A lone tryptophan, set in a helix beside a glycine, marks one end of a binding site on the HicB-like antitoxin domain-containing protein from Chloroflexota. The site also takes in neighboring strands and loops. The binder is a 116-residue nanobody, numbered sequentially along its chain, as is the target. All structures and outcomes here are model predictions, and none comes from experiment.

Target sequence: MTFSGVRARKAMTDDERERLIQEIVARPYRKVISGDDMEGYLAEAPELPGCVTAGATVDEALEMLRDAMEGWIECALAAGDPIPEPEATCA

Starting nanobody: EVQLQASGGGLVQAGGSLRLSCAASRSIKDIKIDGWYRQAPGKQRELVASILQFGFRTYPDSVKGRFAISRDNAENTVYLQMNSLKPEDTAVYYCNTFLKHGRAFWGQGTQVTVSS

Modelled complex:
Amino acid sequence: MTFSGVRARKAMTDDERERLIQEIVARPYRKVISGDDMEGYLAEAPELPGCVTAGATVDEALEMLRDAMEGWIECALAAGDPIPEPEATCA
Amino acid sequence: EVQLQASGGGLVQAGGSLRLSCAASRSIKDIKIDGWYRQAPGKQRELVASILQFGFRTYPDSVKGRFAISRDNAENTVYLQMNSLKPEDTAVYYCNTFLKHGRAFWGQGTQVTVSS
């Protein structure tokens, strides 16, 4: 294979990829909840653009947000895109 | 006012499939997320599928691998393909669309009944 693509430098097994996804998703990304009991809840990880999910309860929205973050990270890894780090907010 | 119409429910044998449709009465701008929820008698409403602005899809473990959400922007319609149905999938199914700031539109429910 030629050196024309980044693919030649990616040598991750499926197990390595999954462990990396779980490591990254465990980082302290911010989570923003909006909504109410009548309309349902939206949960977002603003540091991962477009990473949004919803639920009937806050707990459900957050549980689904974890899945969405895993998917976001997996897609970024597959594309060779950089993954934003969580921002430090506490001095 | 946008109205969502959910349809496609019915009676199906265990192991069977159904496709639910959720049609919007007009185009909706700035959608954050579309979702399908279900509620069985005596239970809380729960999310079963969602599709994000740029195509990411999420599912709870109870339906992962069996249900698939998709969106047709030209038809203003969101679909839920349900395969390998089980009696525990019996519920009223609702669709919704969330906009920014937590504002949502909900559809009327459609009954899905899975017989053993």

At the start, binder K32 and I33 in CDR1, L52 in CDR2 and F98 in CDR3 rest on the target's strands, while framework residues Y37, R45, L47 and W106 reach its loops and a helix. Each trial modifies the template, meaning the best design so far. Substitutions always refer to the binder.

Trial 1 combines I33F in CDR1 with L52Y in CDR2, after which the binder is predicted to bind more loosely. In the template, I33 lies against target T53 and A54, and L52 against target V52. The variant cannot be placed reliably on the target. Aromatic rings may be too bulky for this strand surface, but neither substitution can be blamed alone.

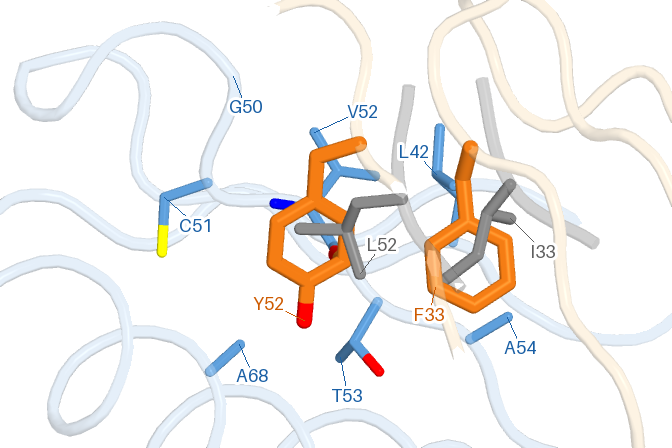
I33F and L52Y near target V52, T53 and A54, with old side chains gray, new ones orange and target residues blue. The close-ups each come from a single predicted structure, whose polar contacts are dashed; only those that persist from model to model count as bonds in the text.

In trial 2, the binder carrying L99F in CDR3 has a predicted association on par with the template. Leucine and phenylalanine both only graze target L42, so the larger hydrophobic group appears to find little to cover. Binder L52 gains contact with target T53, but the template is unchanged.

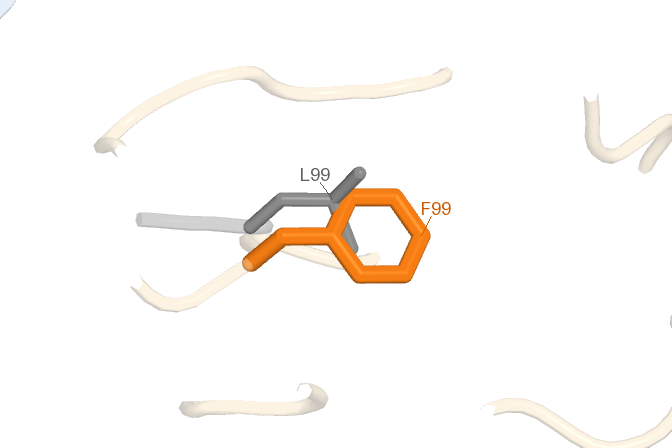
L99F, with no target residue close enough to be drawn.

In trial 3, L99D at the same position greatly increases predicted affinity. The aspartate gives up the marginal contact with target L42 and finds no steady partner. Elsewhere, binder L52 meets target T53 and binder A104 meets target E39. These contacts do not readily explain so large a gain, although an effect on CDR3 conformation is possible. L99D enters the template.

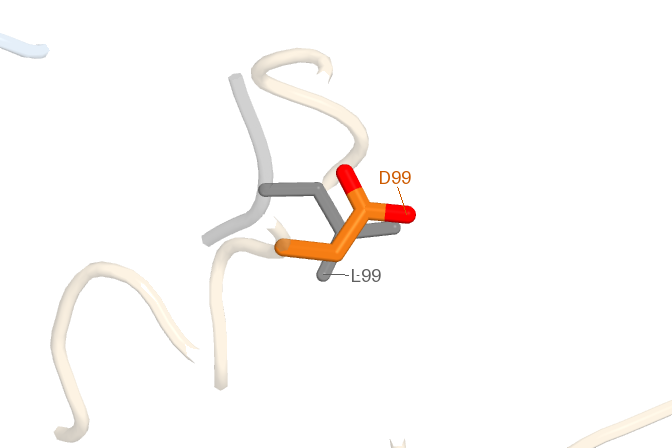
L99D, with no target residue near enough to appear.

Trial 4 tests K32P in CDR1. Relative to the template, predicted affinity is sharply lowered. The lysine lies against target V52, whereas the proline variant has no dependable binding orientation. Proline restricts the backbone and lacks an amide hydrogen, so it may distort the loop as well as remove that contact.

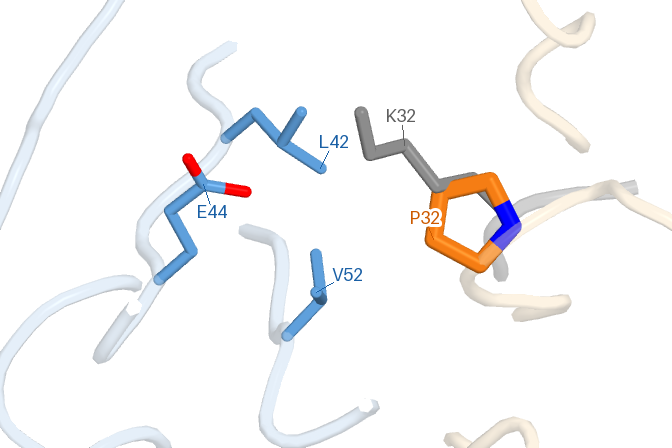
K32P with target L42, E44 and V52.

After F54L in CDR2, in trial 5, the binder is expected to bind much more loosely. The phenylalanine covers target G50, G71 and W72, while leucine only brushes target P49. Binder L52 also loses target T53 and A68, binder F56 loses target D67, and binder E46 approaches the like-charged target E60. Glycines leave a shallow surface that a flat ring probably covers better than a branched chain.

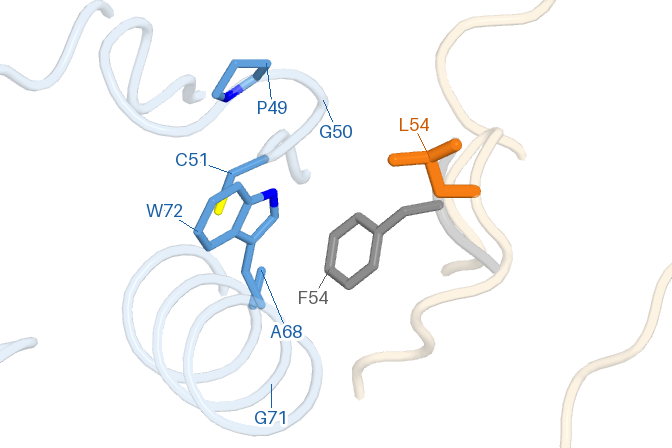
F54L with target P49, G50, G71 and W72.

For the binder carrying I33V in CDR1 and F98W in CDR3, in trial 6, association is predicted to be favored over the template. Valine keeps target T53 but releases A54. Tryptophan retains the phenylalanine's contacts with target G40, L42 and A54 and extends to E39 and Y41. Binder L52 leaves target V52, binder T58 leaves target A68, and a salt bridge from binder K64 to target D67 disappears. The broader ring plausibly offsets these losses, but its contribution is not isolated. Both substitutions are carried forward.

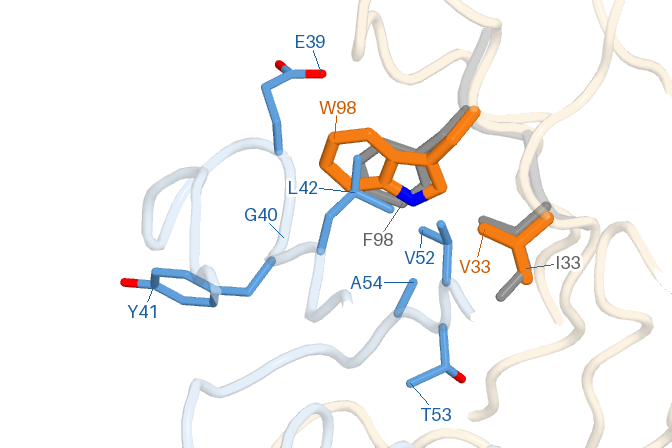
I33V and F98W with target E39, G40, Y41, L42, T53 and A54.

In trial 7, F56S in CDR2 decreases predicted affinity. The phenylalanine lies along the target helix at D67, A68 and G71, and serine makes no lasting contact. A short polar side chain presumably leaves this face of the helix uncovered.

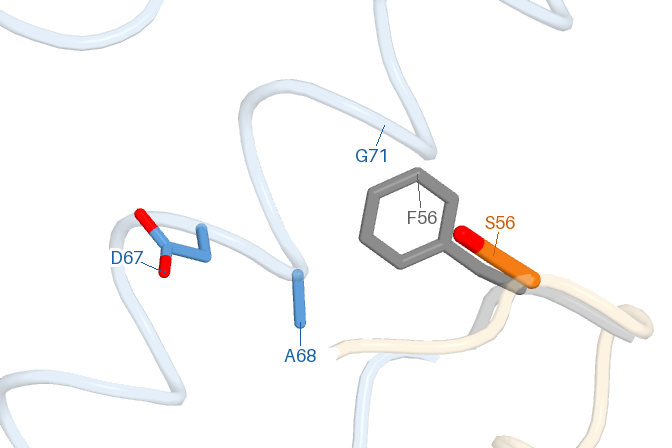
F56S with target D67, A68 and G71.

Trial 8 pairs F56N with A104Y in CDR3. Computed affinity falls far below that of the template. The substitutions remove the ring from the target helix and enlarge a residue that only skims target E39, and no reliable complex emerges. Loss of the ring is consistent with trial 7, though the tyrosine may also contribute.

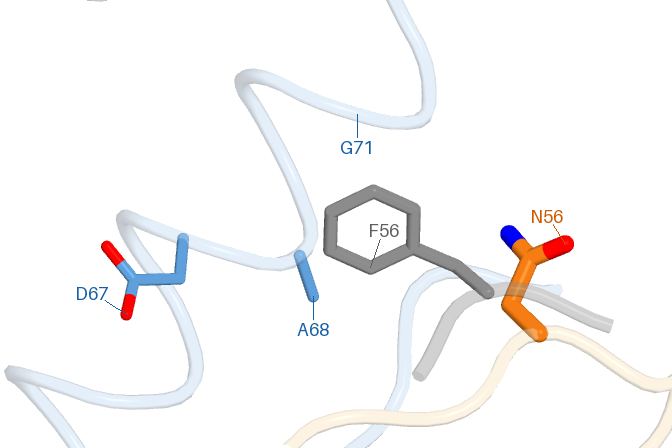
F56N with target D67, A68 and G71.

After Q53Y in CDR2, in trial 9, the binder is predicted to bind more loosely. Glutamine rests on target G50, which tyrosine scarcely reaches, and binder Y37 loses its hydrogen bond to the backbone of target G55. The rigid ring may fit this loop less readily than the flexible glutamine.

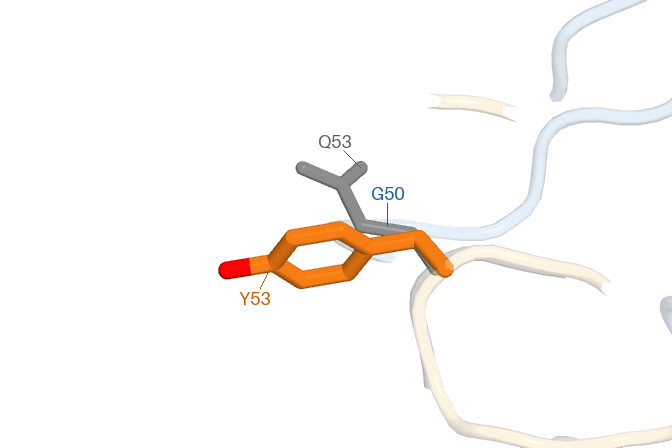
Q53Y with target G50.

For the binder carrying L52V and F56T, in trial 10, predicted association is disfavored relative to the template. Leucine spans target T53 and A68, whereas valine reaches only target V52. Threonine trades the ring's helix contacts for glancing ones with target A68 and W72. Binder F54 also leaves target G71 and W72, and binder E46 nears target E60. Shrinking both side chains seems to loosen CDR2 from the helix, despite a new hydrogen bond from binder S50 to target T53.

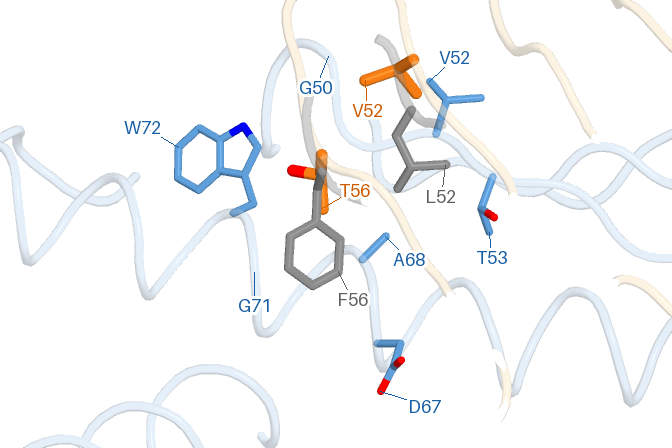
L52V and F56T with target V52, T53, D67, A68, G71 and W72.

Trial 11 repeats F54L, now in the template containing V33 and W98, and the change decreases predicted affinity. Here phenylalanine contacts target C51, G71 and W72, while leucine contacts only G50. The salt bridge from binder K64 to target D67 returns but apparently cannot compensate. The penalty is milder than in trial 5, yet again suggests that hydrophobicity alone is insufficient.

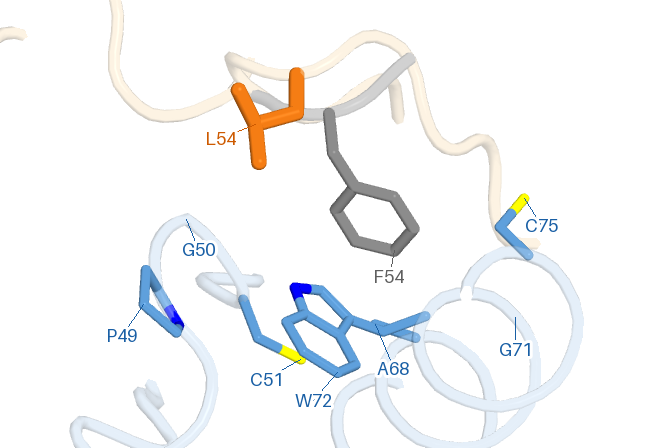
F54L with target G50, C51, G71 and W72.

Trial 12 places F54K at the same position. Relative to the template, expected affinity is greatly lowered. Lysine barely reaches target P49 and W72, and binder L52 and Q53 lose target T53 and G50, respectively. Although the target is acidic overall, this patch is uncharged and probably offers a flexible cation little in exchange for the ring.

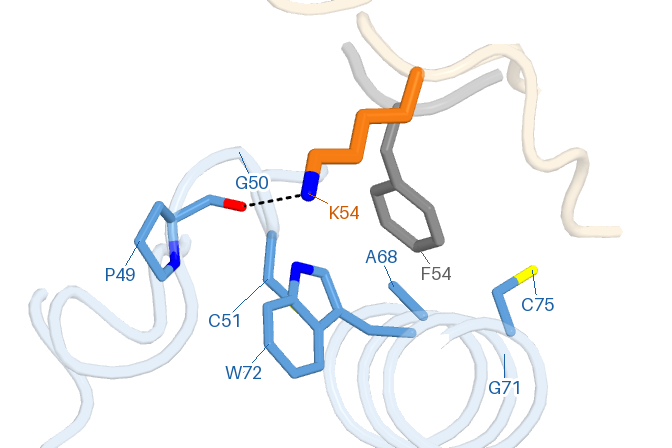
F54K with target P49, C51, G71 and W72.

After Q53L and F54Y, in trial 13, the binder is expected to bind more loosely. Leucine loses the glutamine's contact with target G50. Tyrosine keeps target W72, exchanges C51 and G71 for G50, and hydrogen-bonds to the backbone of target A68. Binder L52 slips from target T53 and A68 to V52. Accommodating the hydroxyl may shift the loop, but the effects of the paired substitutions cannot be separated.

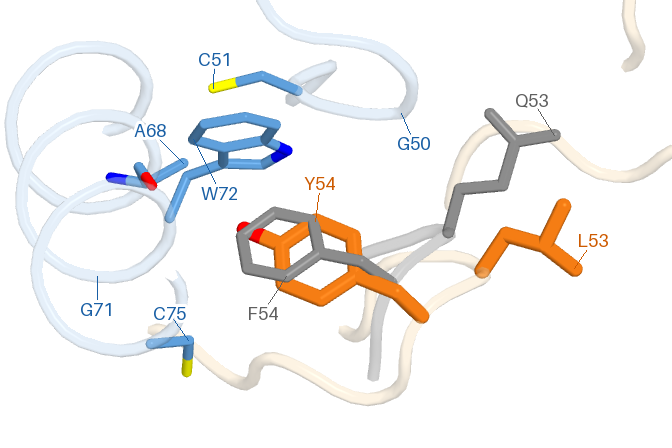
Q53L and F54Y with target G50, C51, A68, G71 and W72.

For the binder carrying T58Q in CDR2, in trial 14, predicted association is favored over the template. Threonine sits at the limit of contact with target T53, M64 and D67. Glutamine hydrogen-bonds to T53, D67 and the backbone of M64, and also lies against M64. Its longer reach and its amide, both donor and acceptor, appear to tie strand and helix to the binder. Binder V33 gains target V52 and binder Q44 gains target T57, while the salt bridge from binder K32 to target E44 and the hydrogen bond from binder Y37 to target G55 are lost. T58Q joins the template.

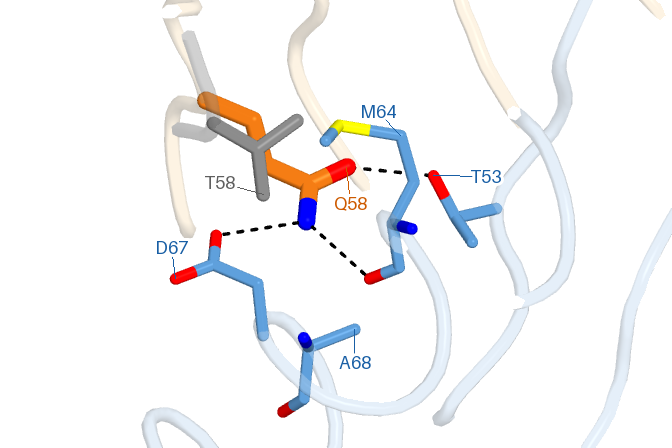
T58Q with target T53, M64, D67 and A68.

In trial 15, W98L in CDR3 greatly decreases predicted affinity. Tryptophan covers target E39, G40, Y41, L42 and A54, of which leucine retains only L42. Binder W106 also loses its packing against target E39. As with the phenylalanine and tryptophan seen earlier, this patch appears suited to a broad aromatic face.

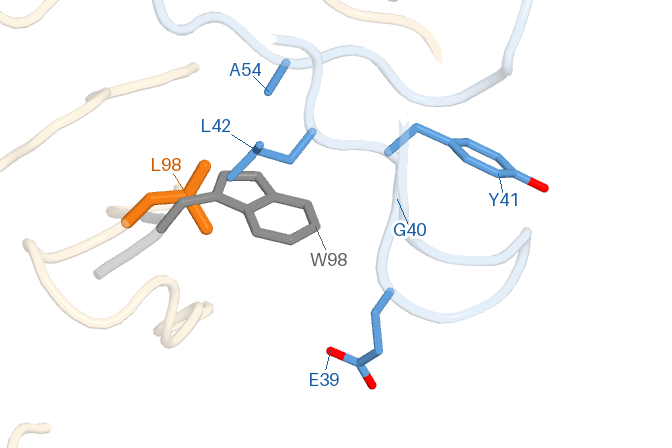
W98L with target E39, G40, Y41, L42 and A54.

Trial 16 tests L52V alone. Relative to the template, modelled affinity is lowered. Valine preserves contact with target V52 and T53 but falls short of A68, although binder Q53 regains target G50. As in trial 10, the length of leucine seems necessary to span the strand and the helix.

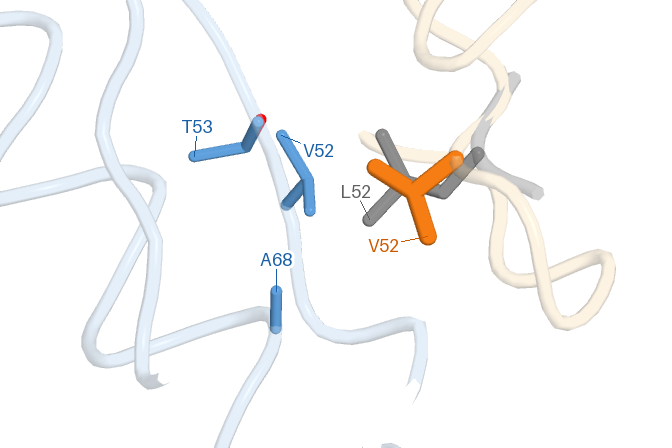
L52V with target V52, T53 and A68.

The best design is that of trial 14, which carries I33V, T58Q, F98W and L99D. Its interface is modelled with confidence, and it is predicted to bind far better than the starting nanobody.

Final nanobody: EVQLQASGGGLVQAGGSLRLSCAASRSIKDIKVDGWYRQAPGKQRELVASILQFGFRQYPDSVKGRFAISRDNAENTVYLQMNSLKPEDTAVYYCNTWDKHGRAFWGQGTQVTVSS

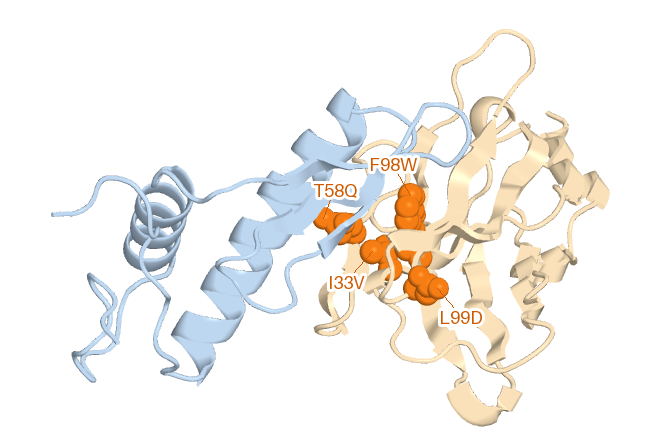
The final complex, with the target pale blue, the binder pale orange and side chains that differ from the start as orange spheres.

The predictions favor aromatic coverage of the target's glycine-containing surfaces: phenylalanine at binder 54 against target C51, G71 and W72, phenylalanine at 56 along target D67, A68 and G71, and tryptophan at 98 across target E39 to L42 and A54. Between these rings, they favor leucine at binder 52 to span strand and helix, and glutamine at 58 to hydrogen-bond with target T53, M64 and D67. Aspartate is preferred at binder 99, for reasons the contacts leave open, and valine at 33 is supported only together with W98. Binder Y37, Q44, R45, L47 and W106 complete the interface but are untested. The predictions disfavor non-aromatic replacements for the rings at 54, 56 and 98, shortening of L52, proline at 32, tyrosine at 53, and aromatic residues placed together at 33 and 52.